The target is SsgB, a sporulation-specific cell division protein from Streptomyces: MHYHVDQTLHMELVLPSGKRLAVPTRLHYATQDPFAAIIVFQTGTVHQVSWALARDTLTEGLNRPTGQGNVHVWPVGSGPDAELNLALSSPHGTAWLTAPLPVVAQWLGRTYHLVPAGQEVSGLDMDAELSRLLDGAA

The starting design is a 74-residue minibinder: SFFFFSFGGRDSAAELIVAVAYDNAGEFDDDDLDFAIAAAKRLAEDNPEYKEELDAVIAELERQAEEQKRRKKQ

Folding the sequences together gives this model.
């Protein structure tokens, strides 16, 4: 049984000039990939771009600067206007985006309601155990 | 569309910059368009399987940048 938790929001791409452009975005979490948060930029367009990062990395970034590989996440501000910053690096460019922190936090809370922290492996272990039993019955 | 990020994104940061610029070129000033064009050229150099598509994107972004510069001189 596959479940997912989605949230649409506007992120902003911060350009070198300092200009900010709205980027329609969908946050996606699914039980078949329980360690990953998927961010779908330009959602609903033919040019949408997906990025995967660890759910716990995104969650830690709500509270303090953190990173994994080419991804850095950090909070700025407090209260309802707090922003979550995301820097995505690659050999050919770096993207700096912001998101409303309370919206991301609420969505993460919904994902943890679905699959609690520390129980991601339990779901995968059950699927693997069922697969072993079915192969052995054949 | 930009398929390489759908299948494991080697350069999802650069692809995002290029995708946003392609869809919103009129919102970019000259320096920001140059930024996006440079990213697209680097992507094309290192991803030959997408070069034809990226060259078309580069040509369109360069056309937009030239049109924007012409309007500024009026």
């Amino acid at each position: 049984m596959h479940y997912h938790v989605d949230q649409t929001l506007h992120m902003e791409l911060v350009l070198p000039s300092g200009k900010r452009l709205a980027v329609p975005t969908r946050l996606h979490y699914a039980t078949q990939d329980p360690f990953a948060a998927i961010i779908v930029f330009q959602t609903g367009t033919v040019h949408q771009v997906s990025w995967a990062l660890a759910r716990d990395t995104l969650t830690e970034g709500l509270n303090r600067p953190t990173g994994q590989g080419n991804v850095h996440v950090w909070p700025v501000g407090s209260g309802p206007d707090a922003e979550l910053n995301l820097a995505l690096s690659s050999p050919h460019g770096t993207a700096w985006l912001t998101a409303p922190l309370p919206v991301v936090a609420q969505w993460l809370g919904r994902t943890y309601h679905l699959v609690p922290a520390g129980q991601e492996v339990s779901g995968l272990d059950m699927d693997a155990e069922l697969s072993r039993l079915l192969d052995g019955a054949a | 569309s930009f398929f390489f990020f759908s299948f494991g994104g080697r350069d999802s940061a650069a692809e995002l910059i290029v995708a946003v610029a392609y869809d919103n070129a009129g919102e970019f000033d000259d320096d920001d368009l140059d930024f996006a064009i440079a990213a697209a050229k680097r992507l094309a150099e290192d991803n030959p399987e997408y070069k034809e598509e990226l060259d078309a994107v580069i040509a369109e972004l360069e056309r937009q940048a030239e049109e924007q510069k012409r309007r500024k001189k009026q």

The site consists of target strands and their connecting loops. The binder's first helix lays Ala13, Leu16, Ile17 and Val20 against a nonpolar surface that includes target Leu13, Phe41, Leu88, Ala95 and Leu97, while binder Asp23 hydrogen-bonds to target Gln42 and His47. The second helix reaches target Leu15, Pro16 and Ser17 at one end and His92 at the other.

All structures and outcomes here are computed from models of the interface, not measured. Every mutation is made in the binder, on the best design so far, called the template.

Q: What do R10L and D29E do to the starting design?

A: The variant outperforms it in silico and becomes the template. Binder Leu10, in a loop, rests against target Ser90 and Pro91, which arginine only grazes. Binder Glu29, like the aspartate before it, hardly reaches target Ser17 and Lys19. A nonpolar side chain beside the proline ring may help, but the two mutations are not separated here.

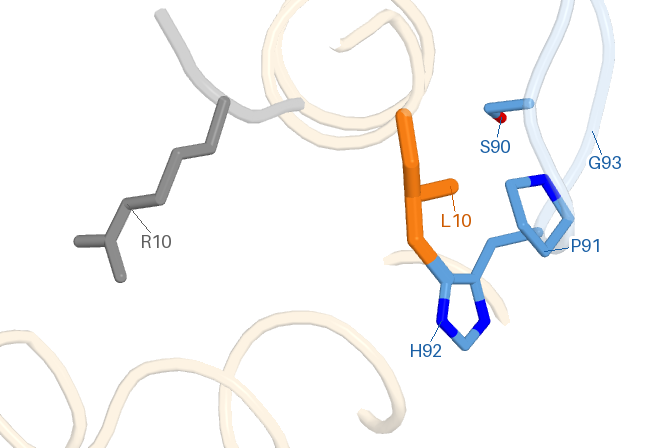
R10L near target Ser90, Pro91 and His92, with the old binder laid onto the new pose, the old side chain gray, the new one orange and target residues blue. Only one of the repeated predictions is pictured each time, with dashes for its possible hydrogen bonds; the discussion ignores those that don't recur across predictions.

Q: How does L16V, in the first helix, fare?

A: It is expected to reduce affinity and is dropped. Binder Leu16 touches target Phe41, Val49, Trp51 and Leu97, whereas valine loses Trp51 and Leu97. The shorter side chain probably underfills this hydrophobic patch, and a new contact between binder Val20 and target Val23 does not make up for it.

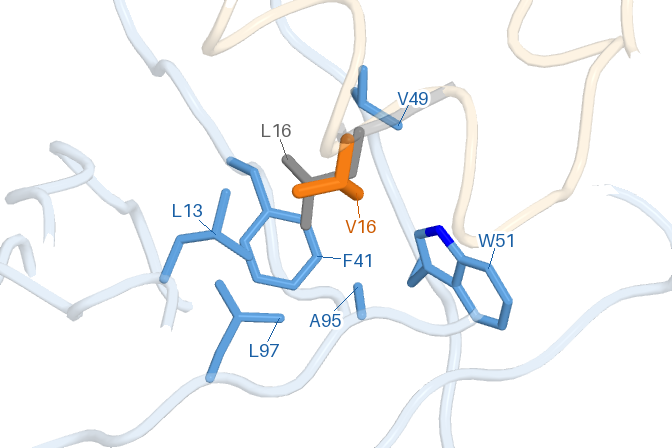
L16V among target Phe41, Val49, Trp51 and Leu97.

Q: What follows from pairing F2W with Y22E?

A: The pair underperforms in silico, so the template stays. Binder loop position 2 has no stable target partner with either residue. In the first helix, Glu22 keeps tyrosine's contact with target His47 and adds a hydrogen bond. An aromatic ring may suit that histidine better, although either mutation could be responsible.

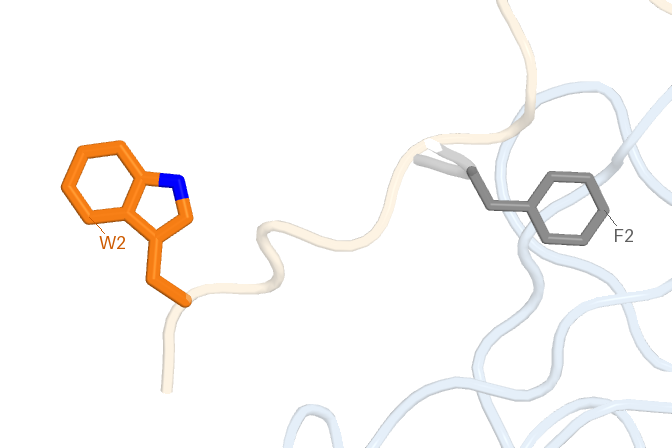
F2W, with the old binder laid onto the new pose and no target residue near enough to draw.

Q: What is the effect of F4Q, in the N-terminal loop?

A: It is predicted to be tolerated but is not adopted. Neither side chain engages the target steadily, which fits the level result. Elsewhere, target His47 trades a contact with binder Ala19 for one with binder Asp23.

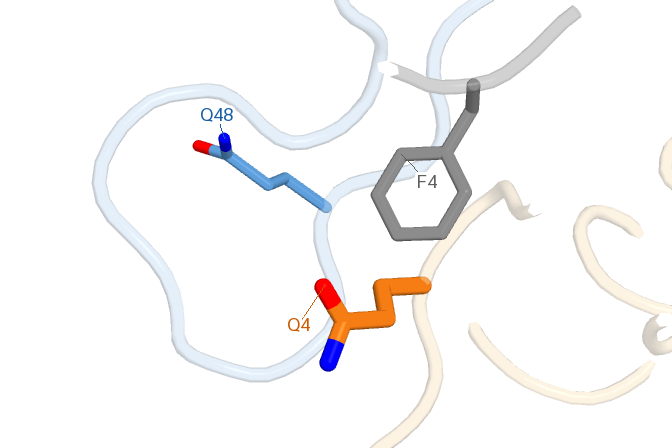
F4Q near target Gln48, with the old binder laid onto the new pose.

Q: How do A19F and F35W, one in each helix, affect the design?

A: They are expected to enhance affinity, and both are carried forward. Binder Phe19 meets target His47 as alanine does, but offers a broad ring. Binder Trp35 keeps the contact with target Pro16 and extends to Leu15. Binder Ile17, Asp23 and Asn24 also gain contacts with target Gly93, His47 and Leu21 respectively, while binder Leu16 loses target Val49. Greater surface burial plausibly helps, though the credit belongs to the pair.

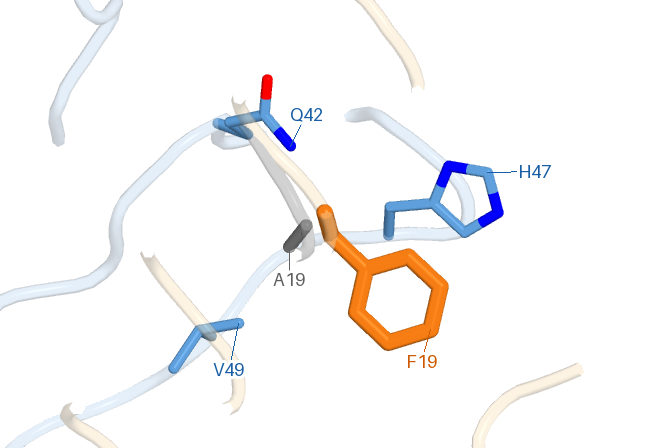
A19F beside target Gln42, His47 and Val49.

Q: What happens when E29D restores the original loop residue?

A: The prediction is essentially unchanged, and Glu29 stays. In this template, binder Glu29 lies against target Ser17 and forms a salt bridge with Lys19, while the shorter aspartate merely brushes Ser17. That bridge therefore seems to add little, which points indirectly to R10L as the source of the earlier gain.

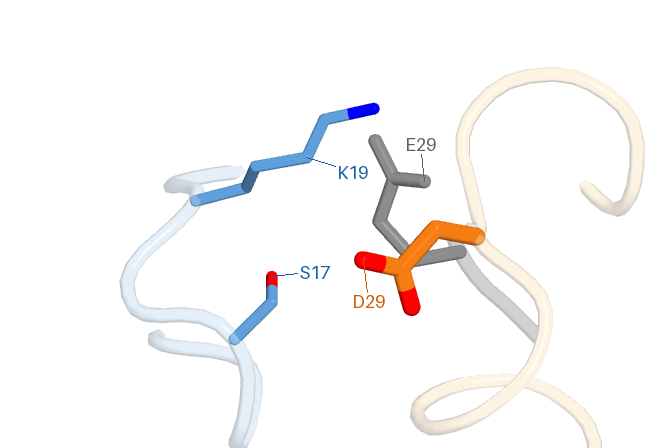
E29D beside target Ser17 and Lys19.

Q: How does the design respond to F2V?

A: It performs about as well in silico, and the template is kept. Binder Phe2 now lies against target Val46, which the smaller valine scarcely reaches. This loop contact appears dispensable.

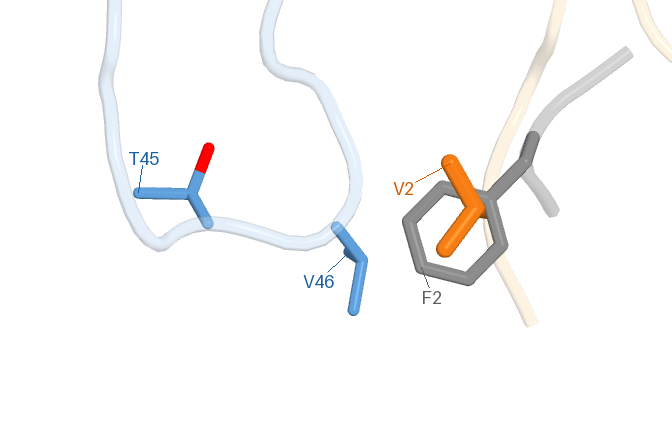
F2V near target Thr45 and Val46.

Q: What does A39I do in the second helix?

A: It is predicted to be advantageous and joins the template. Binder Ala39 only skims target His92, whereas isoleucine settles against it, probably filling space beside that loop. Binder Asp32 also gains contact with target Ser17, although binder Ile17 loses target Gly93 and binder Trp35 loses target Leu15.

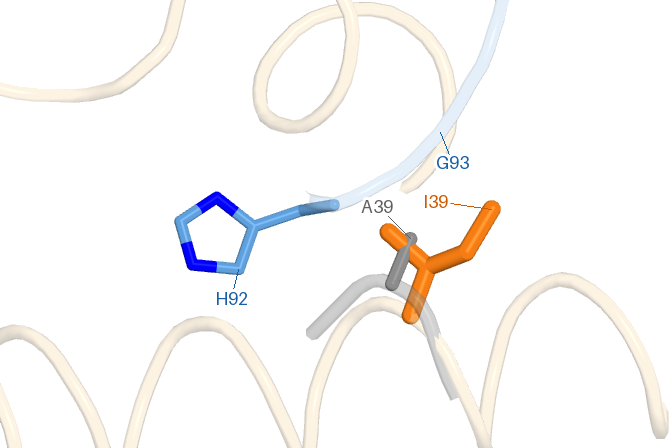
A39I beside target His92 and Gly93.

Q: What comes of combining F3H and I17Y?

A: The variant underperforms by a wide margin in silico and is discarded. Binder position 3 gives up only a faint contact with target Ala52. In the first helix, Tyr17 keeps isoleucine's contact with target Ala95, adds Leu13, Leu15 and Pro16, and hydrogen-bonds to the Val14 backbone. Meanwhile, binder Ile39 loses target His92. The bulky ring may crowd the interface despite its added contacts, though F3H could contribute.

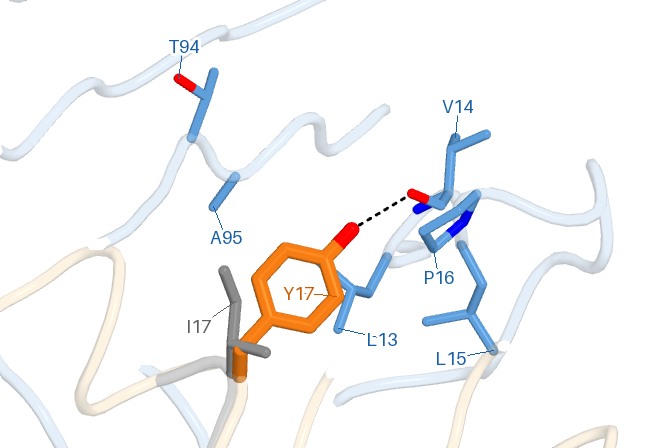
I17Y among target Leu13, Val14, Leu15, Pro16 and Ala95.

Q: Where does F19L leave the design?

A: It is predicted to be tolerated, and Phe19 remains. Leucine also rests on target His47, and binder Asn24 gains a hydrogen bond to target Gln42. An aromatic ring is apparently not required at this helix position.

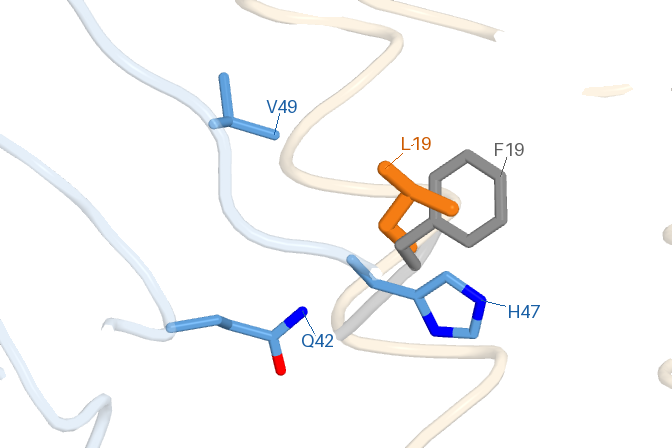
F19L beside target Gln42, His47 and Val49.

Q: How do D11V and L43N fare together?

A: They are expected to reduce affinity, and neither is kept. Binder Asp11, in the loop before the first helix, hydrogen-bonds to target Ser90 and His92, while valine lies against target Val49 and Trp51 instead. In the second helix, Asn43 still touches target His92 but is more polar than leucine. The cost could come from either change.

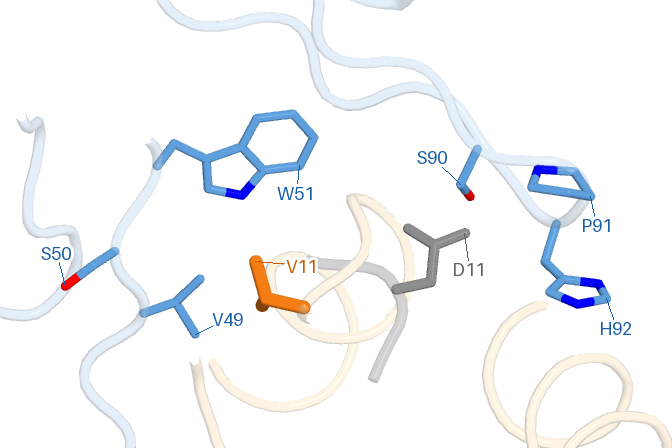
D11V with target Val49, Trp51, Ser90 and His92.

Q: What is the result of F2L with D32Q?

A: The pair is predicted to be severely damaging and is set aside. Binder Leu2 loses the contact that Phe2 makes with target Val71 in this template. In the second helix, Asp32 nestles against target Leu15 and Ser17, hydrogen-bonding to the serine's backbone and side chain. Glutamine retains only the Leu15 contact and the side-chain bond. Being longer and neutral, it probably fits this loop poorly, though its effect is not isolated.

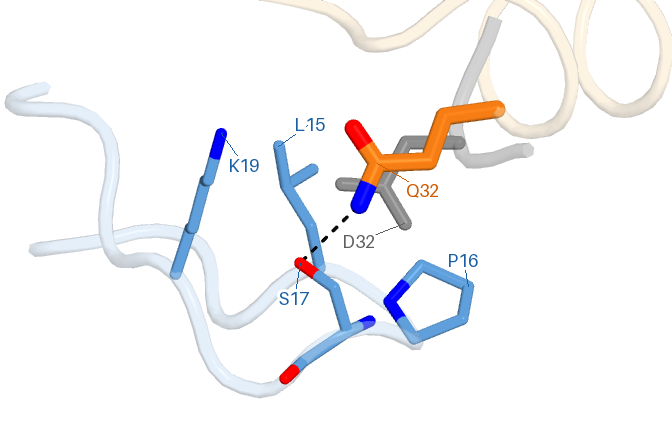
D32Q beside target Leu15, Pro16, Ser17 and Lys19.

Q: What about F19V together with I39A?

A: This variant underperforms in silico, leaving the template in place. Binder Val19 touches target Val49 as well as His47, while binder Ala39 nearly loses target His92. The pose shifts: binder Phe2 gains target His47 and binder Trp35 gains target Leu15, but binder Asp11 loses its bond to His92 and binder Asp32 its close fit against target Ser17. Undoing the favorable A39I likely explains at least part of the decline.

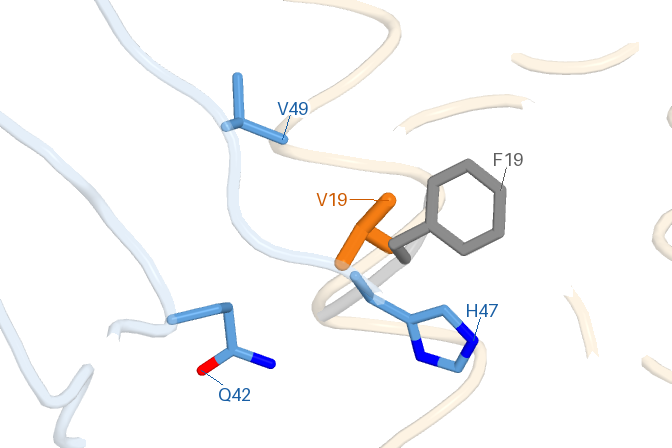
F19V beside target Gln42, His47 and Val49.

Q: How does I39V compare with the template?

A: The two are about level in silico, and Ile39 is retained. Valine makes only glancing contact with target His92 and Gly93, so close contact with the histidine cannot fully explain isoleucine's advantage over alanine. Some branched nonpolar bulk may be enough.

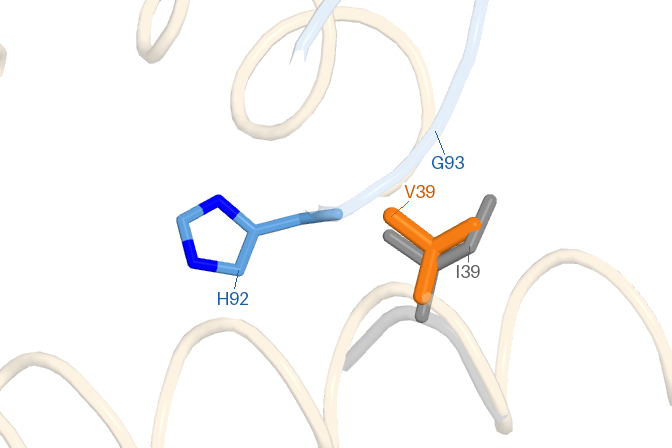
I39V beside target His92 and Gly93.

Q: What do A13L and D32P do together?

A: They are expected to reduce affinity sharply and are rejected. The variant cannot be placed reliably on the target, so its contacts are unknown. In the template, binder Ala13 sits against target Leu88, where leucine may not fit. Proline at binder position 32 cannot reproduce aspartate's hydrogen bonds to target Ser17 and may distort the second helix. Either could upset the interface.

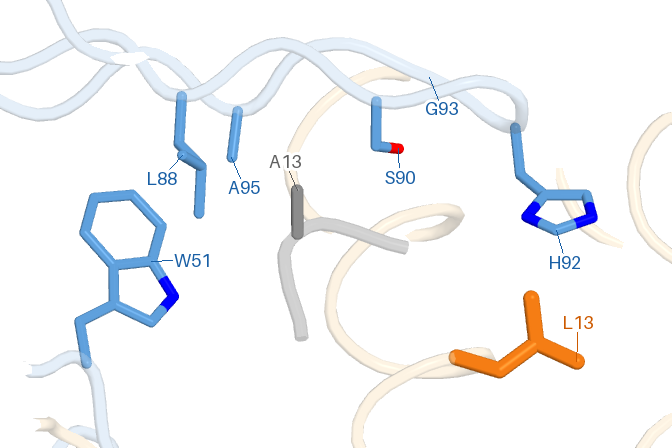
A13L near target Trp51, Leu88 and Ser90, with the variant laid onto the earlier design's pose.

Q: What does D32N do on its own?

A: It is predicted to be damaging, so Asp32 stays. Asparagine preserves the contact with target Leu15 and the hydrogen bonds to the backbone and side chain of Ser17, but sits less snugly against that serine. Since the two side chains are similar in size, the charged carboxylate may simply be the better hydrogen-bond acceptor here.

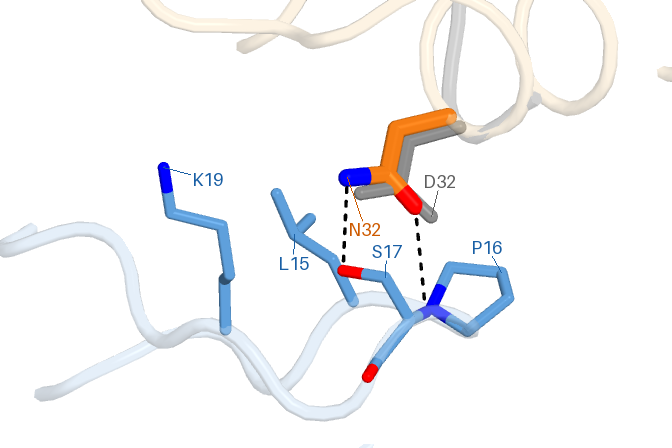
D32N beside target Leu15, Pro16, Ser17 and Lys19.

Q: How does F2I fare?

A: No real change in affinity is expected, and the mutation is not taken up. Binder position 2 loses target Val71, while binder Leu10 gains contacts with target Ser90 and Pro91, including a backbone hydrogen bond to the serine. The N-terminal loop seems able to rearrange at little cost.

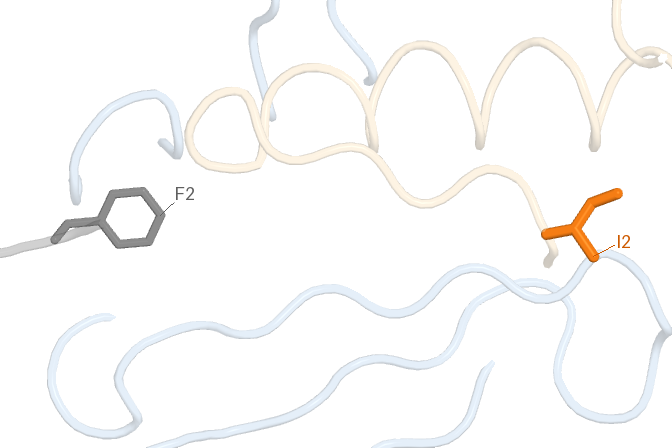
F2I, with the old binder laid onto the new pose and no target residue near enough to draw.

Q: What is the effect of R42I, in the second helix?

A: It underperforms in silico, and Arg42 is kept. Isoleucine presses against target His92, which arginine only brushes, and binder Ser12 gains target Trp51, but binder Ile39 loses its contact with His92. Because I39V weakens that same contact without penalty, the contacts do not clearly explain the result.

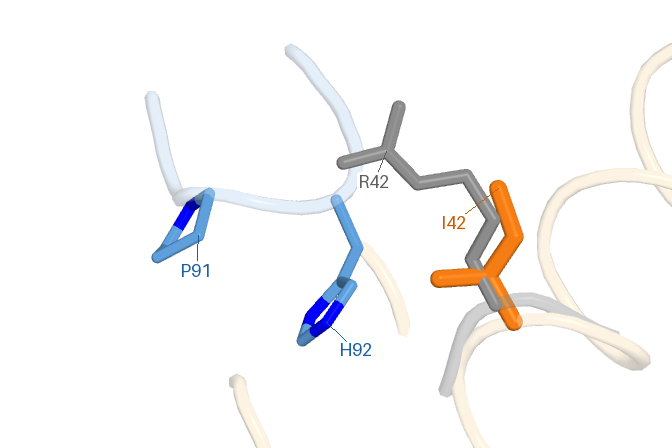
R42I near target Pro91 and His92, with the old binder laid onto the new pose.

Q: What happens with the charge reversals D11R and E15R?

A: They are predicted to be tolerated, and the template stands. Binder Arg11 gives up aspartate's hydrogen bonds to target Ser90 and His92 and just grazes Ser50. In the first helix, Arg15 exchanges glutamate's contact with target Val49 for a hydrogen bond to the His47 backbone. Either the new bond compensates or the old interactions matter little.

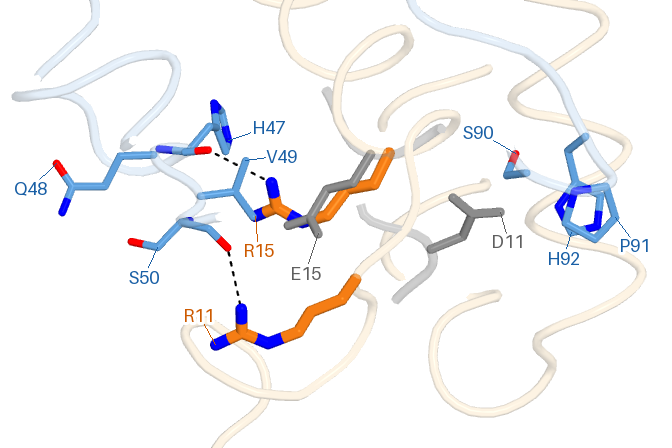
E15R and D11R with target His47, Val49, Ser50, Ser90 and His92.

The best design carries R10L, A19F, D29E, F35W and A39I, has a confidently predicted interface and far outperforms the start in silico: SFFFFSFGGLDSAAELIVFVAYDNAGEFEDDDLDWAIAIAKRLAEDNPEYKEELDAVIAELERQAEEQKRRKKQ

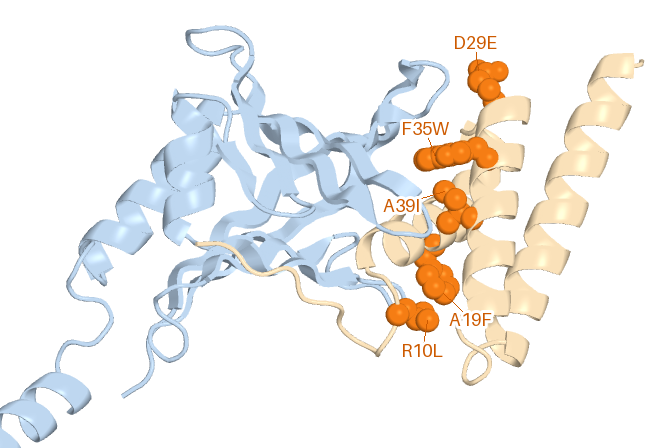
The whole final complex, with the target pale blue, the binder pale orange and side chains that differ from the start as orange spheres.

Against SsgB, the predictions favor a first helix whose nonpolar side chains match the space along the target strands. Binder Leu16 has the length to reach target Trp51 and Leu97. Binder Ala13 and Ile17 are best left at their present size, although that evidence comes from paired mutations. Beside target His47, the favored arrangement is phenylalanine or leucine at binder position 19, with Tyr22 and the hydrogen-bonding Asp23.

On the second helix, the predictions favor aspartate at position 32 for target Ser17, and isoleucine or valine at position 39 near target His92, with binder Arg42 and Leu43 retained. Binder Trp35, against target Pro16, and the loop residue Leu10 each belong to a favorable pair. Binder positions 2, 4 and 29 accept the single substitutions tried. The changes to avoid are shortening Leu16, replacing Asp32, putting isoleucine at position 42 and, less certainly, adding bulk at positions 13 and 17, since extra contacts alone do not ensure better predicted binding.